Client: The target is RsmD, a 16S rRNA methyltransferase from Desulfitibacter, possibly just one domain of it.

Target sequence: MRIISGTAKGRRIFAPKGIKIRPTSDRVKEAIFNTIAPLVNKSDFLDLFAGTGNIGIEALSRGANKCTFVDQSPQAIKFIKTNLANLAFEDRSMIIKGEARKVADRLGDNYDIIFLDPPYGCDLVIPVLKNLNLLLKEAGIVVVETEHKIELPSHCDNFRLVKVSKYGDTQVGYYGF

Starting minibinder, 65 residues: DIVVEFFDGRGRLYRLDFRRRPGLSPRAARRRFRQAYRLLRRAMRSRDARLADRLARLALRVYRA

Here is the predicted structure of the unmutated complex.
């Protein structure tokens, strides 16, 4: 995986050996950031299923003010820390080991952009989305990456689905207020 | 359990374990974590190591009180 744009363009993001890299991973990341580009600079960004930090790190490279990385996997946390240190992004990063819904329920900040990419087959998209109402700033956006077959609701609480883009077996939904 | 890690303005790593205290309701745990988290946000911005240490210690005290 690599950083596509910003201050760390072309730098590598290290991942665990043997992780399957989906063919559209960098393609989907580029498409997401093309869509949210106007909001990224100086943004407060939340990466709720951070993995290796791929998405949140791209946001930092593109000028995000801060990124909070959440993952329950100790292995993911290790790679997030390693990648942030290699890129000197530590001072704009908060790293939280915890289950996404529990962390979202307890966070007291408001974010400009919230990204969620829960593990496929876990049915977590809708439950997590319902917990994000108090975390998103009024003009903010929630970005959902999930399986193409999942039906994204047009409304969820006060969120409205404003865009959906499809990329092979992956889709990306964009929610606002 | 929630574990928060961050780096202060000089790149020093802090690791704080916010274990649920027995007898603390979920609602009270949320309030205390929110208060603690705001102190950690201040510590993250600090270039003064003594202040960052004090804020991190205070965050744990607020959560555990």
């Amino acid at each position: 995986m690599r950083i596509i744009s910003g201050t760390a363009k072309g730098r590598r993001i290290f991942a665990p050996k043997g992780i399957k890299i989906r063919p559209t991973s960098d393609r989907v990341k580029e498409a997401i950031f093309n869509t949210i580009a106007p909001l990224v600079n100086k943004s407060d960004f939340l990466d709720l299923f951070a993995g290796t930090g791929n998405i949140g790190i791209e946001a930092l490279s593109r000028g995000a003010n801060k990124c909070t990385f959440v993952d329950q996997s100790p292995q993911a946390i290790k790679f997030i820390k390693t990648n942030l240190a290699n890129l000197a992004f530590e001072d704009r990063s908060m790293i939280i080991k915890g289950e996404a819904r529990k962390v979202a329920d307890r966070l007291g900040d408001n974010y400009d952009i919230i990204f969620l990419d829960p593990p496929y087959g876990c049915d977590l998209v809708i439950p997590v989305l319902k917990n994000l109402n108090l975390l998103l700033k009024e003009a903010g956006i929630v970005v959902v990456e999930t399986e193409h077959k999942i039906e994204l609701p047009s409304h969820c609480d006060n969120f409205r689905l404003v865009k959906v883009s499809k990329y092979g077996d992956t889709q990306v939904g964009y929610y606002g207020f | 359990d929630i574990v928060v890690e961050f780096f202060d303005g000089r790149g020093r790593l802090y690791r704080l374990d916010f274990r649920r205290r027995p007898g603390l309701s979920p609602r009270a745990a949320r309030r205390r974590f929110r208060q603690a988290y705001r102190l950690l946000r201040r510590a993250m911005r600090s270039r003064d190591a003594r202040l960052a240490d004090r804020l991190a210690r205070l965050a744990l005290r607020v959560y555990r009180a």

Where does it sit?

Consultant: At the edge of the target's sheet. The binder's first strand pairs with target I95 and K97, while its first helix covers target M94 and the stretch from D105 to D109. Every structure and binding outcome here is computed rather than measured. Each design is compared with the reference, the best one so far.

Client: Tell me whether R30L affects how the binder binds.

Consultant: It seems to: predicted binding weakens sharply. In the binder's first helix, R30 lies against target D105 and R106 and forms a salt bridge with D105. Leucine cannot supply that charge, which may be why the design has no reliable placement on the target.

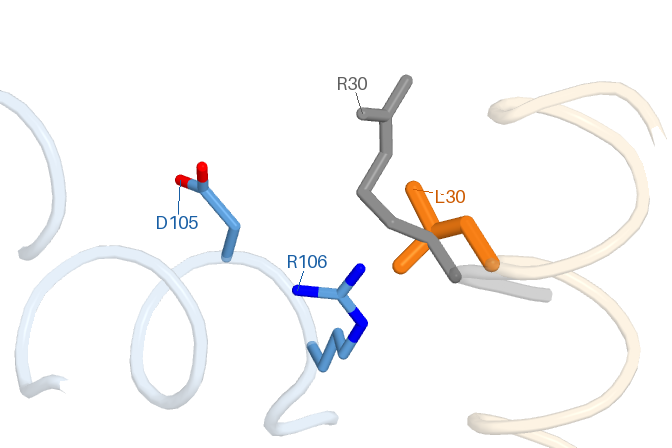
R30L near target D105 and R106, with the old side chain gray, the new one orange and target residues blue. These views use one predicted model apiece and draw its polar contacts as dashes; the description keeps to bonds found in a majority of the models.

Client: What's the binding verdict on Y63R?

Consultant: Unfavorable: much weaker predicted binding. Y63, in the binder's second helix, has no lasting contact with the target, yet arginine leaves the docking uncertain. The contacts don't explain this; the tyrosine may support the binder's own fold.

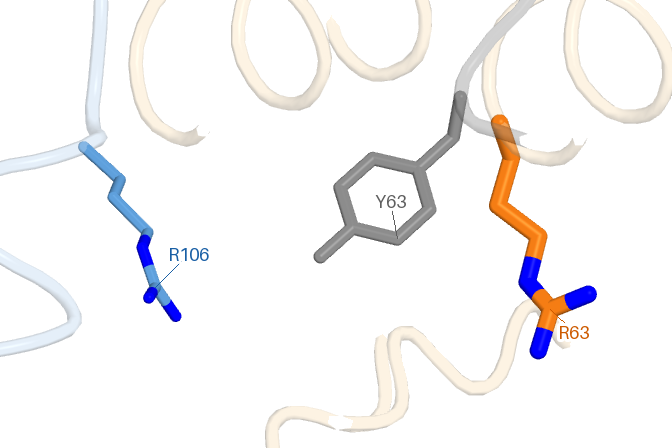
Y63R with target R106.

Client: Tell me what M44K/V62I does to affinity.

Consultant: Raises it greatly, by prediction, so this becomes the reference. M44, in the binder's first helix, rests against target K66 and R92 through M94. Lysine keeps the M94 contact and hydrogen-bonds to the backbone of target E90 and S93, plausibly because its amine suits carbonyl oxygens. Binder Y37 also gains contact with target I96. Position 62, in the second helix, stays off the interface, but the paired edits can't be credited separately.

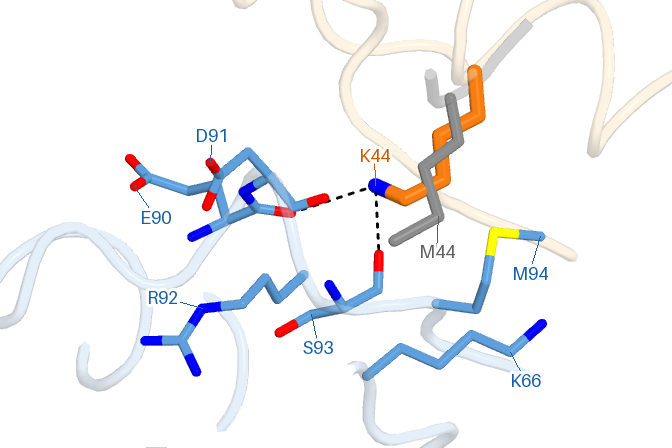
M44K with target K66 and E90 through M94.

Client: Does the V3I variant lose affinity?

Consultant: No, predicted affinity is preserved, and the reference stays. This binder strand position keeps its backbone hydrogen bond to target K97. Isoleucine adds some packing against K97, with no evident benefit.

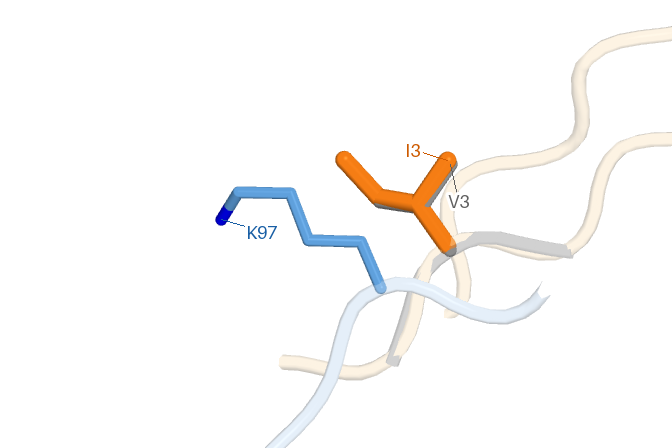
V3I beside target K97.

Client: Is R41K bad news for binding?

Consultant: No, the prediction is good news, and the edit joins the reference. In the binder's first helix, R41 forms a salt bridge with target D109 but sits near the positive target K66. Lysine keeps the bridge without that close approach, which probably eases repulsion.

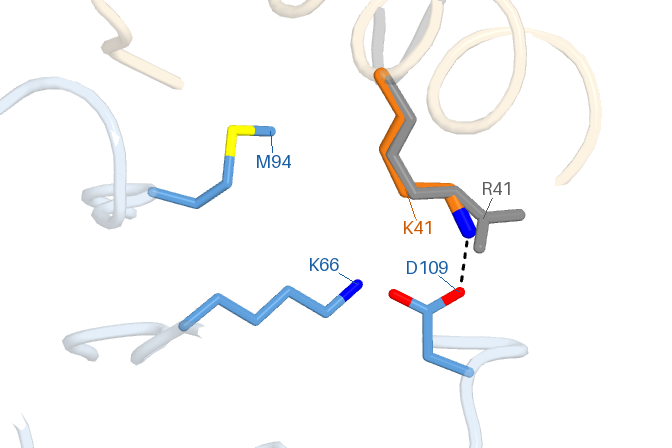
R41K among target K66, M94 and D109.

Client: Up, down, or flat: how does A29V affect binding?

Consultant: Up in the prediction, so it is carried forward too. A29, in the binder's first helix, only grazes target R106, whereas valine packs against it. The extra methyl groups likely suit the hydrocarbon part of that arginine.

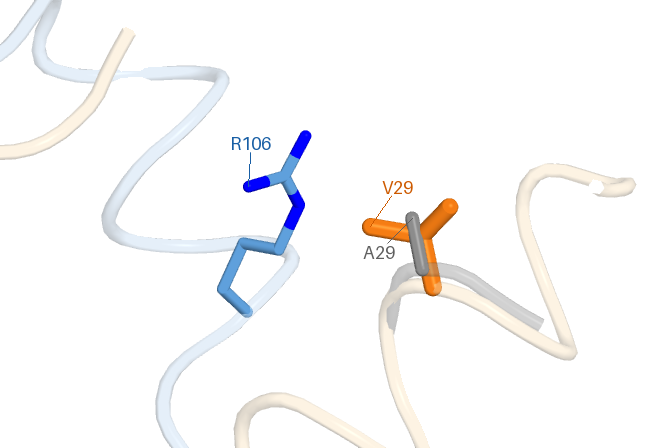
A29V beside target R106.

Client: Tell me whether V3I affects binding on this updated reference.

Consultant: It doesn't appear to in the prediction, so valine stays. Isoleucine again adds packing on target K97 and retains the hydrogen bond. The backbone pairing seems to be what counts here.

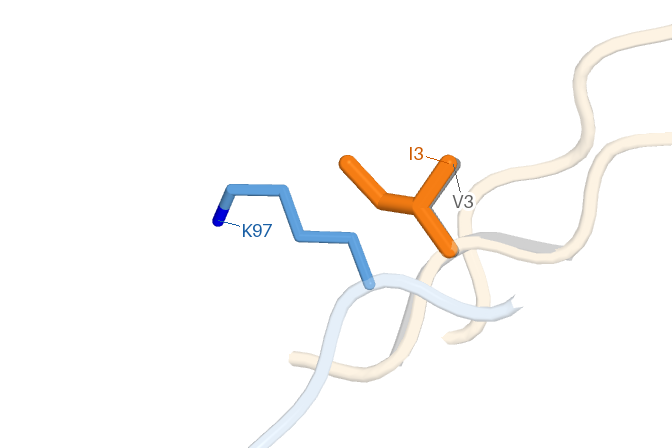
V3I with target K97.

Client: What's the verdict on R20V/K44L?

Consultant: Unfavorable: weaker predicted binding. Binder loop residue R20 just brushes target K102, and valine loses that touch. In the reference, K44 hydrogen-bonds to the backbone of target E90, D91 and S93; leucine only packs against K66, D91 and M94. Binder R45 picks up a bond to the D91 backbone. Losing lysine's bonds is the likelier cause, though R20V may contribute.

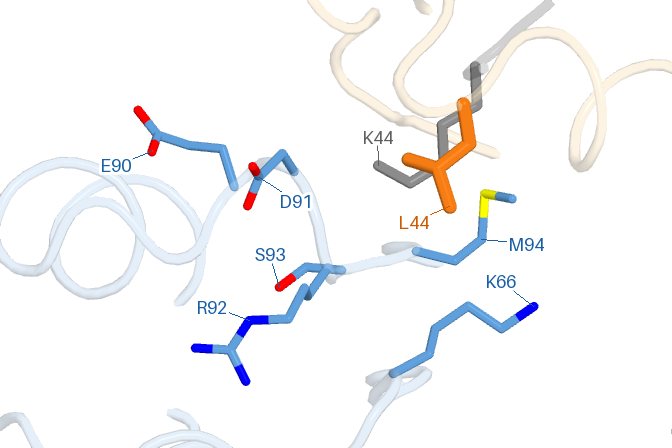
K44L with target K66 and E90 through M94.

Client: What does P26R do to affinity?

Consultant: Leaves it about unchanged, as modelled, so it isn't kept. P26, early in the binder's first helix, makes no consistent target contact. Arginine adds a salt bridge to target D105, perhaps worth little because binder R30 already pairs with that aspartate.

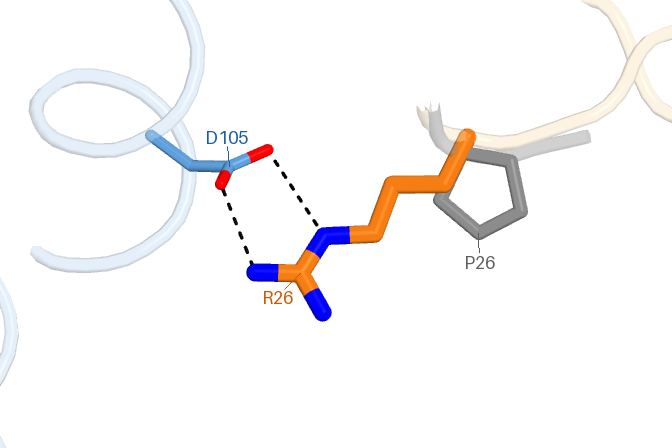
P26R with target D105.

Client: Does the K44F variant lose affinity?

Consultant: Yes, a great deal of predicted affinity is lost. Phenylalanine lies against target K66 and D91 through M94 but cannot make lysine's hydrogen bonds. Along the same binder helix, V29 loses target R106 and R34 loses target L107. Together with the methionine and leucine designs, this suggests the pocket favors a hydrogen-bond donor over hydrophobic bulk.

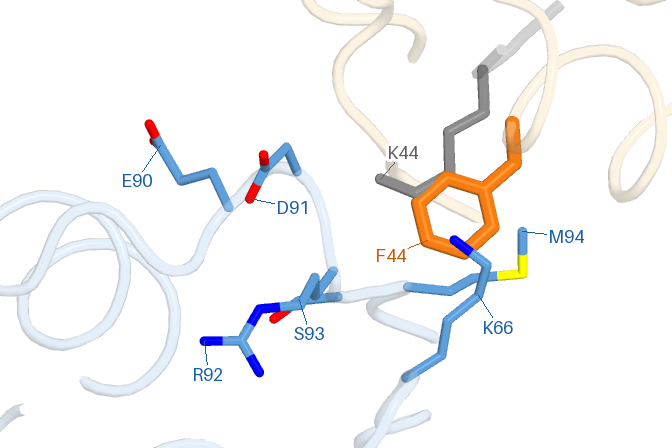
K44F with target K66 and E90 through M94.

Client: Is F7M bad news for binding?

Consultant: Neither good nor bad in the prediction, and F7 stays. Both side chains at this binder strand position pack against target E90, so the ring seems dispensable.

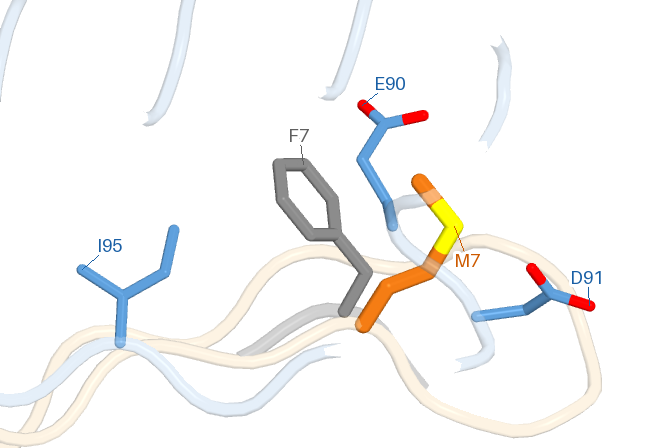
F7M near target E90, D91 and I95.

Client: Up, down, or flat for G23D/R47G?

Consultant: Down, as predicted. Both positions lie in binder loops, with no persistent target contact before or after. The contacts give no explanation. Removing one glycine and adding another could alter loop shape, but neither edit can be singled out.

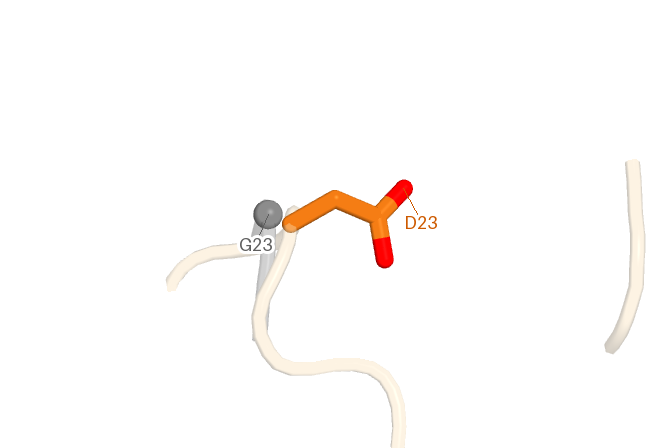
G23D, with no target residue close enough to draw.

Client: Tell me whether F6H affects binding.

Consultant: It seems to: predicted binding is far weaker. F6, on the binder's first strand, packs against target M94. With histidine, no dependable bound arrangement emerges. A smaller, more polar ring probably suits the methionine poorly, and might also unsettle the binder's core.

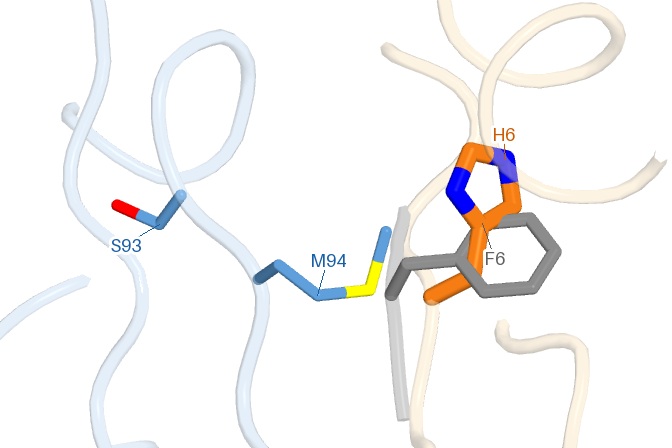
F6H near target S93 and M94.

Client: What's the verdict on R19P/P26R?

Consultant: Indifferent: no real change in predicted binding, so neither is kept. Binder loop position 19 stays clear of the target either way. R26 again bridges to target D105, and again the design gains nothing evident.

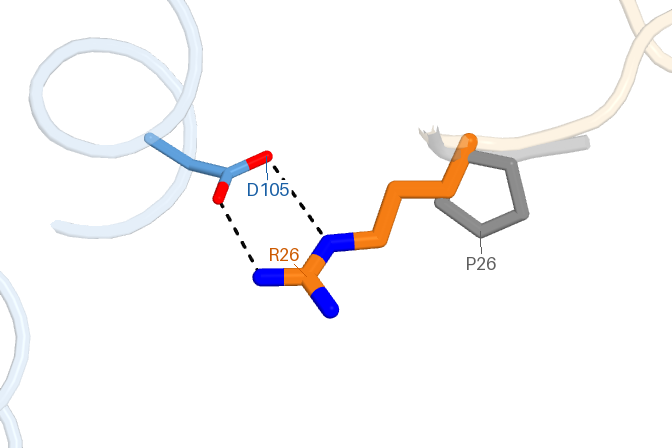
P26R beside target D105.

Client: What does D1S/Y37H do to affinity?

Consultant: Lowers it steeply, according to the prediction. The binder's first residue skims target K97 and G98 either way, though serine no longer reaches K102. Y37, in the first helix, covers the hydrophobic target residues M94, I96 and L107. Histidine misses I96, and binder K44 loses its M94 contact. Poorer coverage of that patch is my inference, but the pair doesn't isolate it.

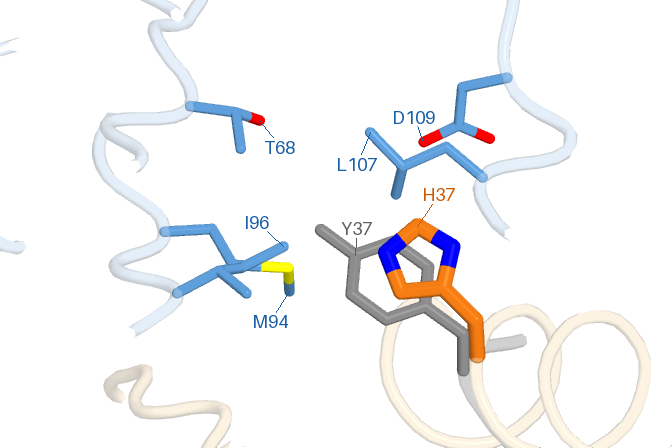
Y37H among target T68, M94, I96, L107 and D109.

Client: Does the F33S variant lose affinity?

Consultant: Yes, the predicted loss is large. F33, in the binder's first helix, packs against target R106. Serine still touches it, but binder R30 loses its packing on R106 and R34 its hydrogen bond to the R106 backbone. The ring probably provides a broad face for the arginine and steadies those neighbors.

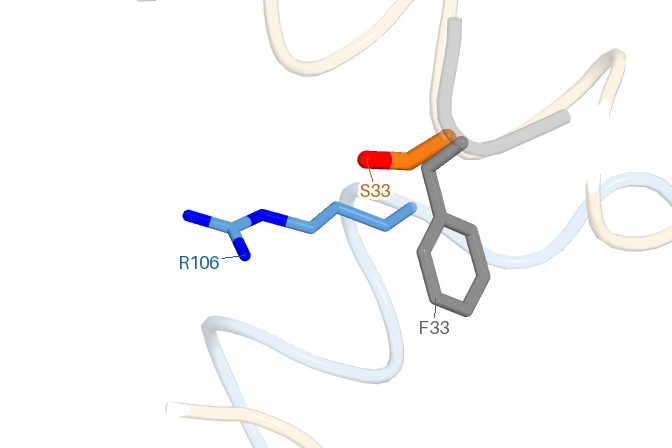
F33S beside target R106.

Client: Is D1N bad news for binding?

Consultant: Neither good nor bad, by prediction, so D1 stays. Like serine, asparagine only skims target K97 and G98, and binder R30 loses its packing on target R106. The terminal charge seems unimportant, which points further toward Y37H as the costly edit in D1S/Y37H.

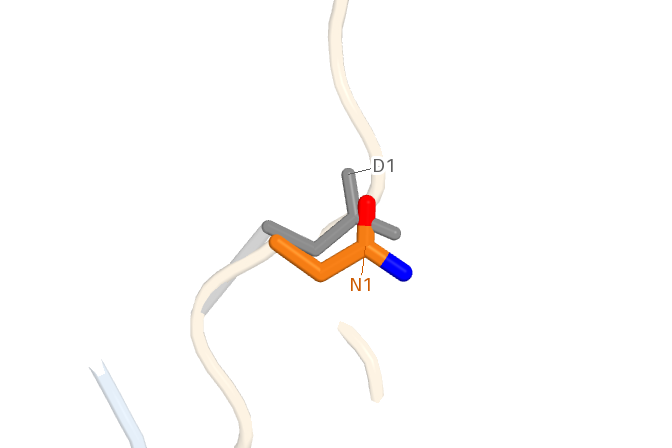
D1N, with no target residue near enough to show.

Client: Up, down, or flat for F33W?

Consultant: Down in the prediction, though less than with serine. Tryptophan keeps target R106 and reaches L107, but binder V29 loses its packing on R106, and binder R34 shifts its packing from L107 to R106. The larger ring may crowd its neighbors, leaving phenylalanine the best fit of the three.

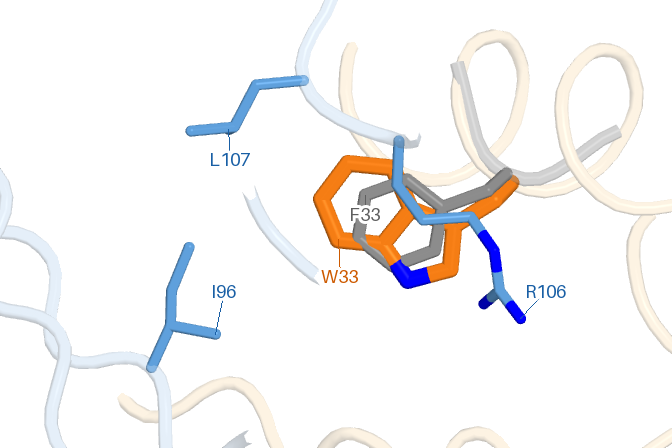
F33W with target I96, R106 and L107.

Client: Which design is best overall, and what does this target want?

Consultant: The one carrying A29V/R41K/M44K/V62I. Its predicted binding is far better than the start's, and its modelled interface is confident.

Final sequence: DIVVEFFDGRGRLYRLDFRRRPGLSPRAVRRRFRQAYRLLKRAKRSRDARLADRLARLALRIYRA

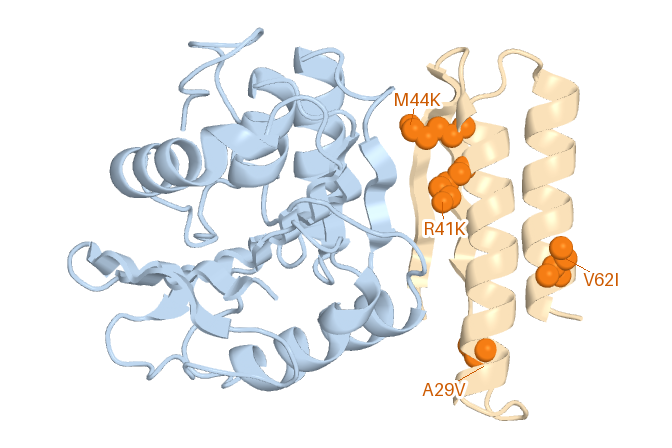
The final complex, with the target pale blue, the binder pale orange and side chains that differ from the start as orange spheres.

The predictions favor a binder strand paired through V3 and E5 with the backbone of target K97 and I95, with E5 also bridging to target K81 and I2 resting on target K102, V103 and R106. They favor aromatic F6 on target M94, and Y37 across target M94, I96 and L107. Around target R106, they prefer the binder's small hydrophobic V29 and medium-sized ring F33, with R34 bonding to the nearby target backbone.

Positive side chains do best where they have specific partners: binder R30 with target D105, K41 with target D109, and K44 with the backbone of target E90, D91 and S93.

The predictions argue against leucine at binder position 30, hydrophobic residues at 44, histidine at 6 and probably 37, and shrinking or enlarging F33. Extra contacts at 3 and 26 bring no clear gain, and positions away from the interface, such as Y63, are not automatically safe to edit.